The target is ribosomal protein uL23, from the large ribosomal subunit of Rickettsia rickettsii: MSAYKYYDLIRKPIITEKTTTLSEQNKYAFYVDKFAEKLTLKKAIEEIFKVKVKKVNILNVKGKKKRFKGIIGTQINRKKAIVTLEKDHNIDFAGGIK

The starting binder is an antibody Fv with a heavy and a light variable domain: VH: QVQLQESGPGLVKPSETLSLTCTVSGFSVSSNIWHWVRQAPGKGLEWLGVIFSDGETDYNTPFTSRLTISVDTSKNQFSLKLSSVTAADTAVYYCARRYNGYFDHWGQGTLVTVSS VL: EIVLTQSPDFQSVTPKEKVTITCRASQSVYRFLHWYQQKPDQSPKLLIKHATELVSGIPSRFSGSGSGTDFTLTINSLEAEDAATYYCQQSLNSQATFGQGTKLEIK

This is the structural model for those sequences.
Amino acid sequence: MSAYKYYDLIRKPIITEKTTTLSEQNKYAFYVDKFAEKLTLKKAIEEIFKVKVKKVNILNVKGKKKRFKGIIGTQINRKKAIVTLEKDHNIDFAGGIK
Amino acid sequence: QVQLQESGPGLVKPSETLSLTCTVSGFSVSSNIWHWVRQAPGKGLEWLGVIFSDGETDYNTPFTSRLTISVDTSKNQFSLKLSSVTAADTAVYYCARRYNGYFDHWGQGTLVTVSS
Amino acid sequence: EIVLTQSPDFQSVTPKEKVTITCRASQSVYRFLHWYQQKPDQSPKLLIKHATELVSGIPSRFSGSGSGTDFTLTINSLEAEDAATYYCQQSLNSQATFGQGTKLEIK
């Protein structure tokens, strides 16, 4: 296993209406680092979130052009992962809920 | 031995572009995750943005229209440009390396004053 | 957007007392939370990584606790050199937002 650090593999969770619906199926979406691979990401998710991962699907997402007040930039291609957890496991990103 | 050093003009006129460079030694700039953080006099730390090793950037929301972070691999440097500055942009600017989620190396910081 | 709120903003403390500083995240950041100490005219210095892990070379009187949204930095038996400003920082996403800071002074 690489000595790369698990906390750097996850760039951010993808939290949208569509991805929130995926959580009902034990599926969670993340933008991940370019070094993320299925096995290393599975182990990172399991260690960080203390859950059991059933499978990981990795997709490359093409960059889009963006405009910021008269400046046009192109997003770099992103790596996206859909992580499926075992049935009795979940990840909760909701803040402020008691 | 790892060193990060900020450099650039210490005085910038209002409405102009603040431009800073971080010179990196001991690490390859293209193989690491780099951030800019600033601190106005007497105030807290304010995260500005990040550039990842694949060139992707992310900026703090108030700065998305004014901030550009870039890398120059030939000089082993990364840089900050902040356009349309005002007195509110007066601060000490730090460059930093992110490792395993936290900042393990910081530059010494450079004060940039925005004044006529 | 993840907002980190520290408490208190300022605390004047007596040496050898126990000091507790809190950081509350607007959403769960799990263990993606780190603590820094900053003295005047210095760069921040990492104290605690991943909520609870003491950095090598940091005195054992410092400790961190918590996960999710509520985090605590504790200084057991404060020393004079601990007068500084303390910050929490999250790294769950690509943004590395900081709390507003907690300034400790010695009485």
């Amino acid at each position: 296993m690489s000595a790369y650090k698990y906390y750097d593999l996850i760039r951010k969770p993808i939290i949208t209406e569509k991805t929130t619906t995926l959580s009902e199926q034990n599926k969670y979406a993340f933008y991940v680092d370019k070094f993320a691979e299925k096995l290393t990401l599975k182990k990172a998710i399991e260690e960080i979130f203390k859950v059991k991962v059933k499978k990981v699907n990795i997709l490359n997402v093409k960059g889009k052009k963006k405009r910021f007040k008269g400046i046009i930039g192109t997003q770099i291609n992103r790596k996206k992962a859909i992580v499926t957890l075992e049935k009795d496991h979940n990840i909760d990103f909701a803040g402020g809920i008691k | 031995q790892v060193q990060l050093q900020e450099s650039g003009p210490g005085l910038v006129k209002p409405s102009e572009t603040l431009s800073l460079t971080c010179t990196v030694s001991g690490f390859s700039v293209s193989s690491n995750i780099w951030h800019w953080v600033r601190q106005a006099p007497g105030k807290g730390l304010e995260w500005l943005g990040v550039i990842f090793s694949d060139g992707e950037t992310d900026y703090n929301t108030p700065f998305t229209s004014r901030l550009t972070i870039s890398v120059d691999t030939s000089k082993n440097q990364f840089s900050l440009k902040l356009s349309s500055v005002t007195a509110a942009d007066t601060a000490v600017y730090y460059c930093a390396r992110r490792y395993n989620g936290y900042f393990d190396h910081w530059g010494q910081g450079t004060l940039v004053t925005v004044s006529s | 957007e993840i907002v980190l709120t520290q408490s208190p903003d300022f605390q004047s403390v007596t040496p050898k007392e126990k000091v507790t500083i809190t950081c509350r995240a607007s959403q769960s950041v799990y263990r993606f939370l780190h603590w820094y100490q900053q003295k005047p005219d210095q760069s921040p210095k990492l104290l605690i990584k991943h909520a609870t892990e003491l950095v090598s070379g940091i005195p054992s009187r410092f400790s961190g606790s918590g996960s999710g949204t509520d985090f605590t930095l504790t200084i057991n038996s404060l020393e004079a050199e601990d007068a500084a400003t303390y910050y929490c920082q999250q790294s769950l996403n690509s943004q590395a937002t900081f709390g507003q800071g907690t300034k400790l002074e010695i009485k």

Every structure here, and every gain, loss or tie in binding, is a computational estimate rather than a measurement. Residues are numbered sequentially along each chain, not by an antibody scheme.

The heavy chain covers the more polar side of the site. On a target helix, Asp8 forms a salt bridge with heavy Arg98, takes hydrogen bonds from the backbone of heavy Asn100 and Gly101, and lies against heavy Ile33. On the target strands, Arg11 rests on heavy Phe52 and pairs with heavy Asp54 and Glu56, the latter also reaching target Arg78. The light chain meets a more hydrophobic surface, where light Tyr30 and Phe32 between them contact target Tyr7, Ile48, Phe49 and Phe93.

Q: Is it true that heavy G55L/E56D would leave predicted binding unaffected?

A: No, it drops sharply. In the starting design, heavy Gly55 grazes target Ile76, while heavy Glu56 bridges target Arg11 and Arg78. Leucine restricts the backbone more than glycine, and aspartate has less reach than glutamate, but the variant gives no reliable pose, and neither replacement can be blamed alone. The start remains the incumbent, the best design so far.

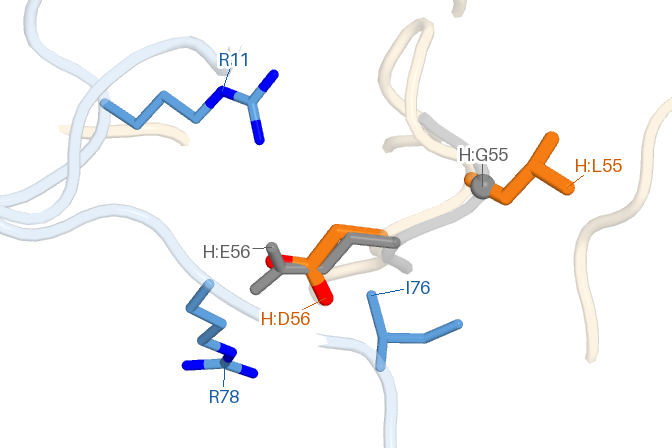
Heavy G55L/E56D is shown with target Arg11, Ile76 and Arg78, with old side chains gray, new ones orange and target residues blue. In every panel, a dashed line is a polar contact in that particular model; the discussion ignores those that don't recur across predictions.

Q: Is light F32E/S94T an upgrade over the incumbent?

A: No, it is a large predicted downgrade. Light Phe32 sits against target Tyr7, Ile48 and Phe49, and light Ser94 shares a backbone hydrogen bond with target Arg11. The variant cannot be placed with confidence. Burying a carboxylate among hydrophobic residues is plausibly costly, although the branched threonine may contribute too.

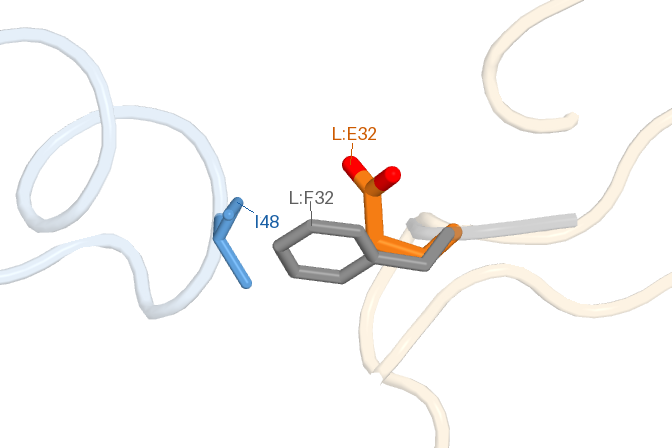
Light F32E is shown near target Ile48, with the old binder laid onto the new pose.

Q: If light L92M were made, would binding suffer?

A: Yes, it is expected to suffer. Light Leu92 only brushes target Arg11, Lys12, Pro13 and Phe93, and the methionine variant has no dependable pose. Such faint contacts do not explain the loss.

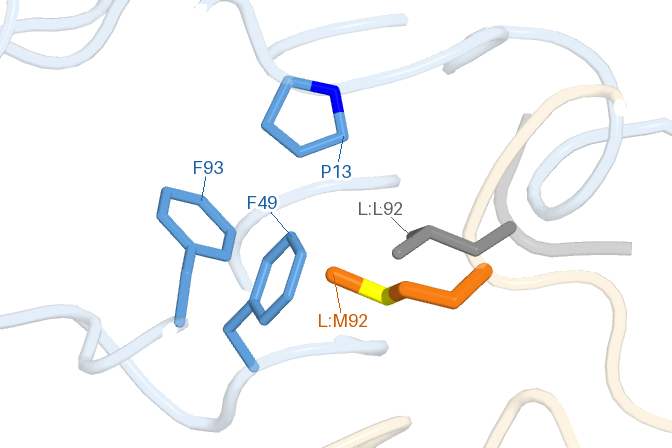
Light L92M is shown with target Pro13, Phe49 and Phe93.

Q: Rank heavy G55L/N100D against the incumbent: which binds more strongly?

A: The variant is predicted to be stronger, and it becomes the incumbent. Heavy Leu55 grazes target Ile76 just as glycine does. Heavy Asp100 keeps the asparagine's contacts with target Lys5, Tyr7 and Asp8 and adds a hydrogen bond to the Tyr7 backbone. That bond, or an acid near Lys5, may help, though the two replacements are not tested apart. Leucine is evidently acceptable at heavy 55 in this setting.

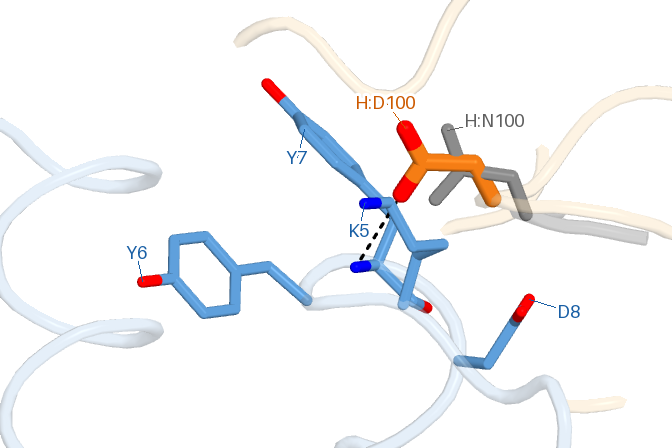
Heavy N100D is shown with target Lys5, Tyr6, Tyr7 and Asp8.

Q: Is it true that heavy L55E would leave binding unaffected?

A: No, computed binding falls steeply, so leucine stays. Heavy Leu55 has little contact to lose, only a light touch on target Ile76, and the variant yields no trustworthy structure. One possibility is that another acid between heavy Asp54 and Glu56 crowds the loop with negative charge, which neither glycine nor leucine would do.

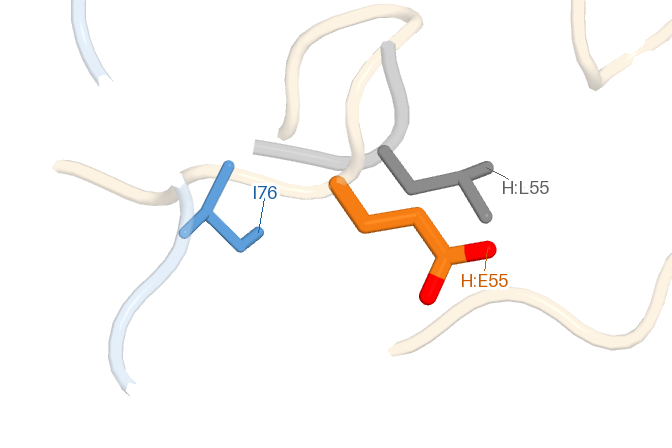
Heavy L55E is shown beside target Ile76.

Q: Is heavy S31L an upgrade over the incumbent?

A: No, the prediction is a sideways move, and serine is kept. Heavy Ser31 has no consistent target contact, and leucine just reaches target Ala3. Elsewhere, heavy Tyr99 gains a hydrogen bond to target Lys5 while light Phe32 loses target Phe49, among other exchanges. The position seems too peripheral to matter much.

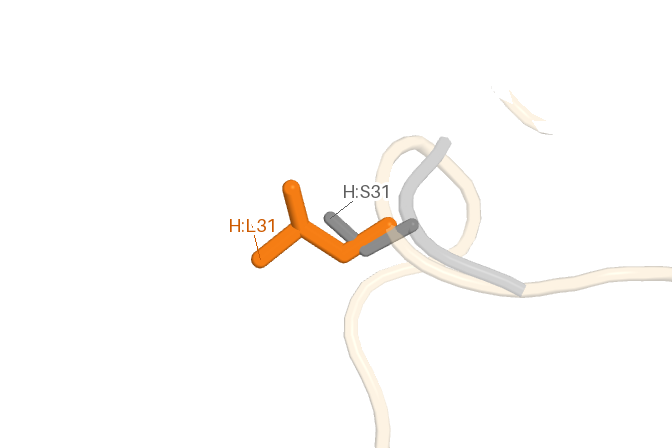
Heavy S31L is shown with no target residue close enough to draw.

Q: If light R31K were made, would binding suffer?

A: Yes, predicted binding suffers badly. Light Arg31 hydrogen-bonds to target Tyr7 and the Glu47 backbone in the starting design, but in the incumbent it only skims target Tyr7, Ile48 and Lys50. Lysine preserves the charge, yet no convincing pose emerges. The contacts leave the size of this loss unexplained.

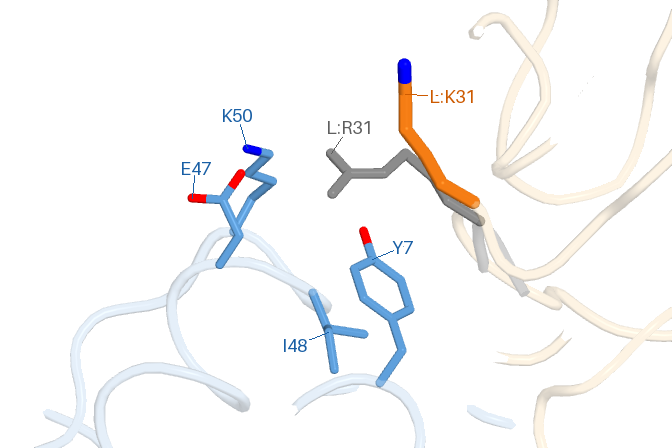
Light R31K is shown with target Tyr7, Glu47, Ile48 and Lys50.

Q: Rank heavy I33W against the incumbent: which binds more strongly?

A: The incumbent does, by a wide computed margin. Heavy Ile33 lies against target Asp8, which the third heavy loop also grips. The variant's placement is uncertain, but a reasonable inference is that the bulky indole cannot fit without disturbing this cluster.

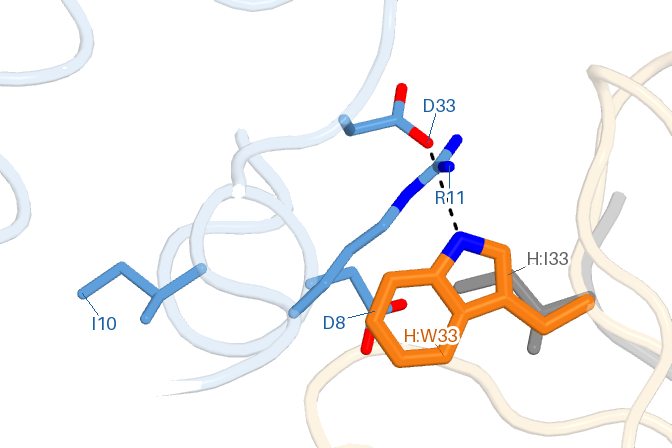
Heavy I33W is shown with target Asp8, Ile10, Arg11 and Asp33, with the old binder laid onto the new pose.

Q: Is it true that heavy D54I would leave binding unaffected?

A: Yes, modelled binding is essentially unaffected, and aspartate stays. Heavy Asp54 pairs with target Arg11 and touches Lys34, whereas isoleucine lies against target Lys34, Phe35 and Ile76. The salt bridge from heavy Glu56 to target Arg78 also disappears. New hydrophobic contact seems to offset the lost charge pairs.

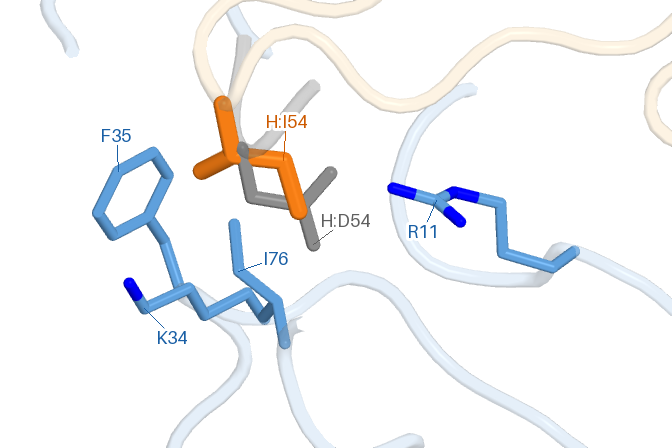
Heavy D54I is shown with target Arg11, Lys34, Phe35 and Ile76.

Q: Is light R31F an upgrade over the incumbent?

A: Yes, it is a slight predicted upgrade and is carried forward. Where light Arg31 makes only glancing contact, phenylalanine settles against target Tyr7 and Lys50. A neutral ring can lie along both an aromatic neighbor and a lysine's carbon chain, which may suit this spot better than the positive charge of arginine or lysine.

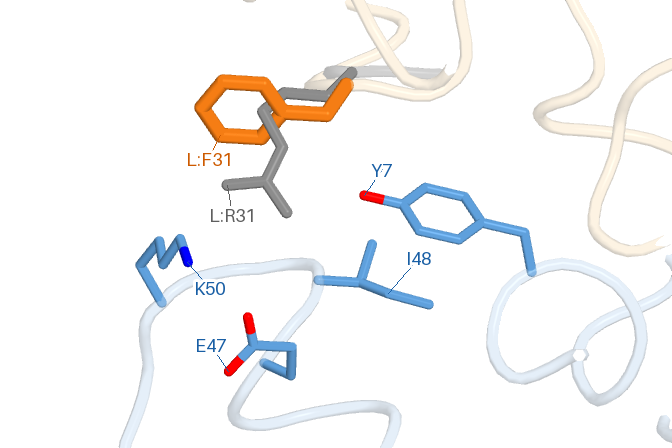
Light R31F is shown with target Tyr7, Glu47, Ile48 and Lys50.

Q: If heavy E56D/D100N and light N93F were made together, would binding suffer?

A: No, predicted binding actually improves, and all three enter the incumbent. Light Asn93 contacts only target Lys12, while phenylalanine there nestles among target Ile10, Arg11, Lys12, Pro13, Phe30, Phe49 and Phe93. Heavy Asp56 keeps the salt bridges to target Arg11 and Arg78, so the shorter acid can reach them. Heavy 100 returns to asparagine, giving up hydrogen bonds to the backbone of target Tyr6 and Tyr7.

The pose also shifts, pairing heavy Asp58 with target Lys12 and drawing light Phe31 off target Lys50. Filling a largely hydrophobic patch with the new ring is an attractive explanation, but no variant isolates it.

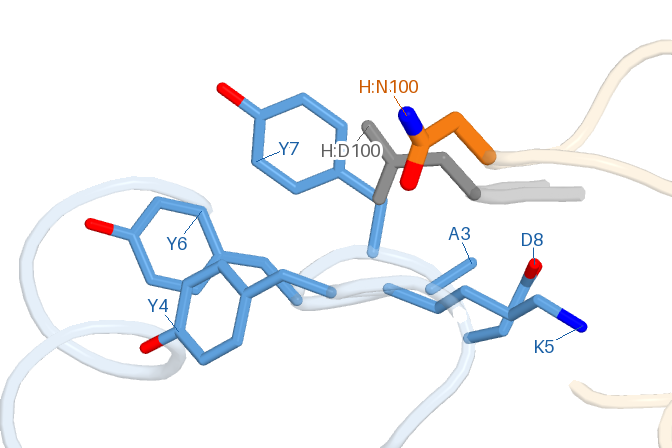
Heavy D100N is shown with target Ala3 through Asp8.

Q: Rank light F32V against the incumbent: which binds more strongly?

A: The variant is computed to be stronger and takes over as incumbent. Light Phe32 touches target Tyr7 and Ile48, and valine keeps only Tyr7. Meanwhile, heavy Arg98 and Asn100 gain hydrogen bonds to the backbone of target Tyr7 and Tyr6 respectively, and light Phe31 trades target Tyr7 for Lys50. A smaller side chain that is still nonpolar, unlike the earlier glutamate, may let the neighboring loops seat better.

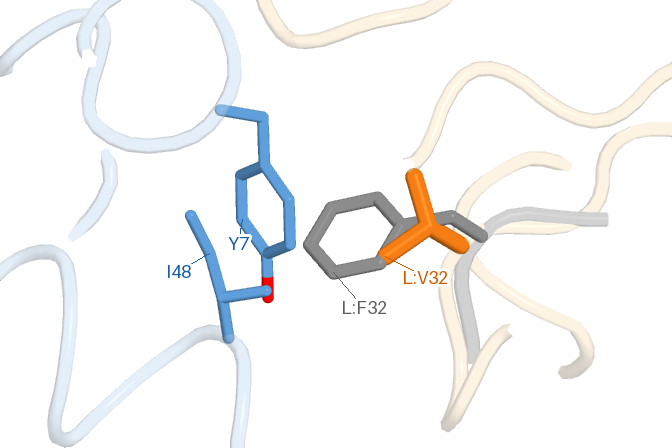
Light F32V is shown with target Tyr7 and Ile48.

Q: Is it true that heavy N100I would leave binding unaffected?

A: No, binding is predicted to drop. Heavy Asn100 now hydrogen-bonds to the backbone of target Ser2, Tyr6 and Tyr7. Isoleucine rests against target Tyr4 and Tyr7 and keeps the main-chain bond to Asp8, but its side chain cannot form hydrogen bonds. A wholly nonpolar group probably sits poorly beside this stretch of backbone.

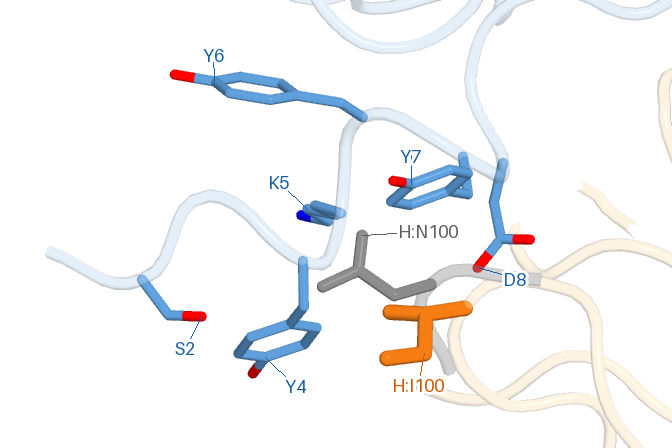
Heavy N100I is shown with target Ser2 and Tyr4 through Asp8.

Q: Is heavy N100K an upgrade over the incumbent?

A: No, it is a sideways move in predicted binding, and asparagine stays. Lysine also gives up the side-chain hydrogen bonds, touching target Tyr4 and keeping the main-chain bond to Asp8. Those lost bonds therefore cannot fully explain the isoleucine result. Lysine's flexibility and polar tip may be easier to accommodate than a branched hydrocarbon.

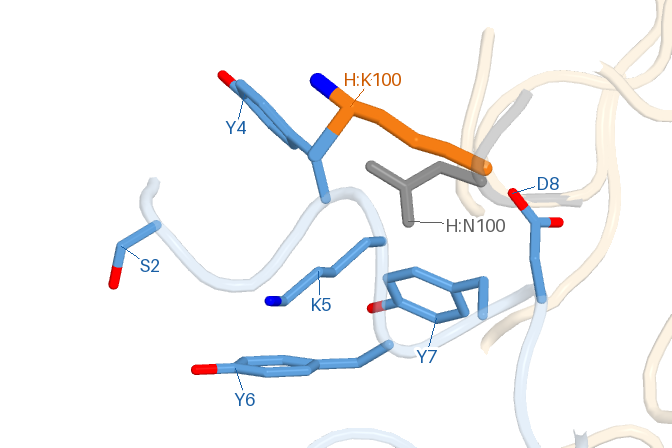
Heavy N100K is shown with target Ser2 and Tyr4 through Asp8.

Q: If heavy F52S/R98Y/G101N were made, would binding suffer?

A: Yes, modelled binding suffers severely. Heavy Ser52 scarcely reaches target Arg11, which the phenylalanine supports. Heavy Tyr98 loses the arginine's salt bridge to target Asp8 and its bond to the Tyr7 backbone, although heavy Asn101 preserves the main-chain bond to Asp8. The pose shifts, separating heavy Ile33, Asp56 and Asp58 from target Asp8, Arg11 and Lys12 respectively. Loosening both the Asp8 and Arg11 anchors is the likely cause, but each replacement's share is unknown.

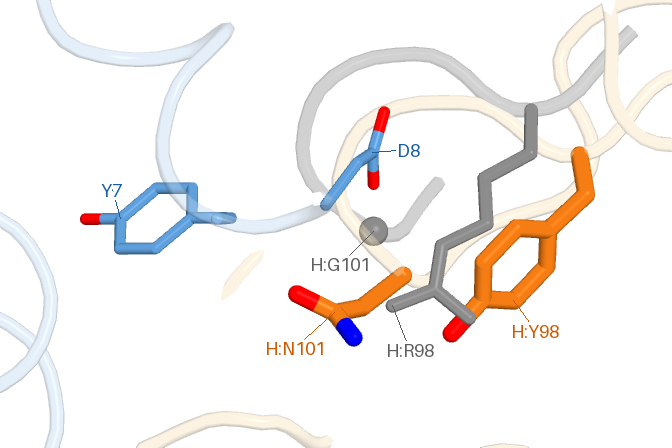
Heavy R98Y/G101N is shown with target Tyr7 and Asp8.

The best design overall carries heavy G55L/E56D and light R31F/F32V/N93F, has a confidently modelled interface and is predicted to bind far better than the start: VH: QVQLQESGPGLVKPSETLSLTCTVSGFSVSSNIWHWVRQAPGKGLEWLGVIFSDLDTDYNTPFTSRLTISVDTSKNQFSLKLSSVTAADTAVYYCARRYNGYFDHWGQGTLVTVSS VL: EIVLTQSPDFQSVTPKEKVTITCRASQSVYFVLHWYQQKPDQSPKLLIKHATELVSGIPSRFSGSGSGTDFTLTINSLEAEDAATYYCQQSLFSQATFGQGTKLEIK

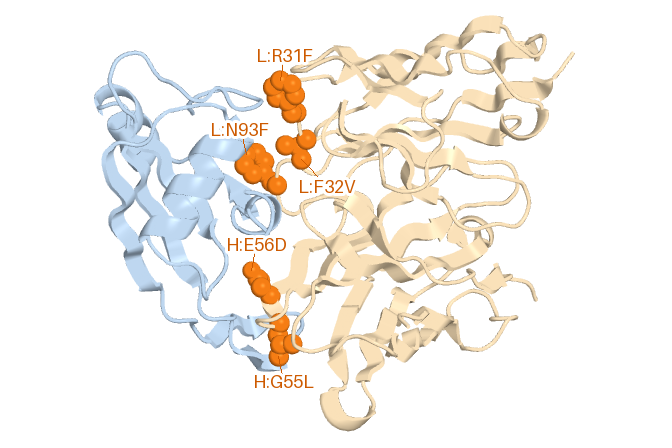
The whole final complex is shown with the target pale blue, the binder pale orange and the side chains that differ from the start as orange spheres.

On the heavy chain, the predictions favor a binder that matches the target's charges. Target Asp8 is held by heavy Arg98, a compact Ile33 and the backbone at heavy 100 and 101. Target Arg11, Arg78 and Lys12 are met by acids at heavy 56 and 58, with heavy Phe52 supporting Arg11. Heavy 54 accepts aspartate or isoleucine, and heavy 100 does best with a polar or charged side chain.

On the light chain, they favor hydrophobic residues of suitable size: phenylalanine at 31 near target Lys50, valine at 32 against target Tyr7, and leucine at 92 beside target Phe49. The best combination also places phenylalanine at light 93, among target Pro13, Phe30, Phe49 and Phe93.

They disfavor tryptophan at heavy 33, glutamate at heavy 55, isoleucine at heavy 100, and even the conservative-looking lysine at light 31 and methionine at light 92. On the evidence of combined replacements only, they also argue against an acid at light 32 and against giving up heavy Phe52 and Arg98 together.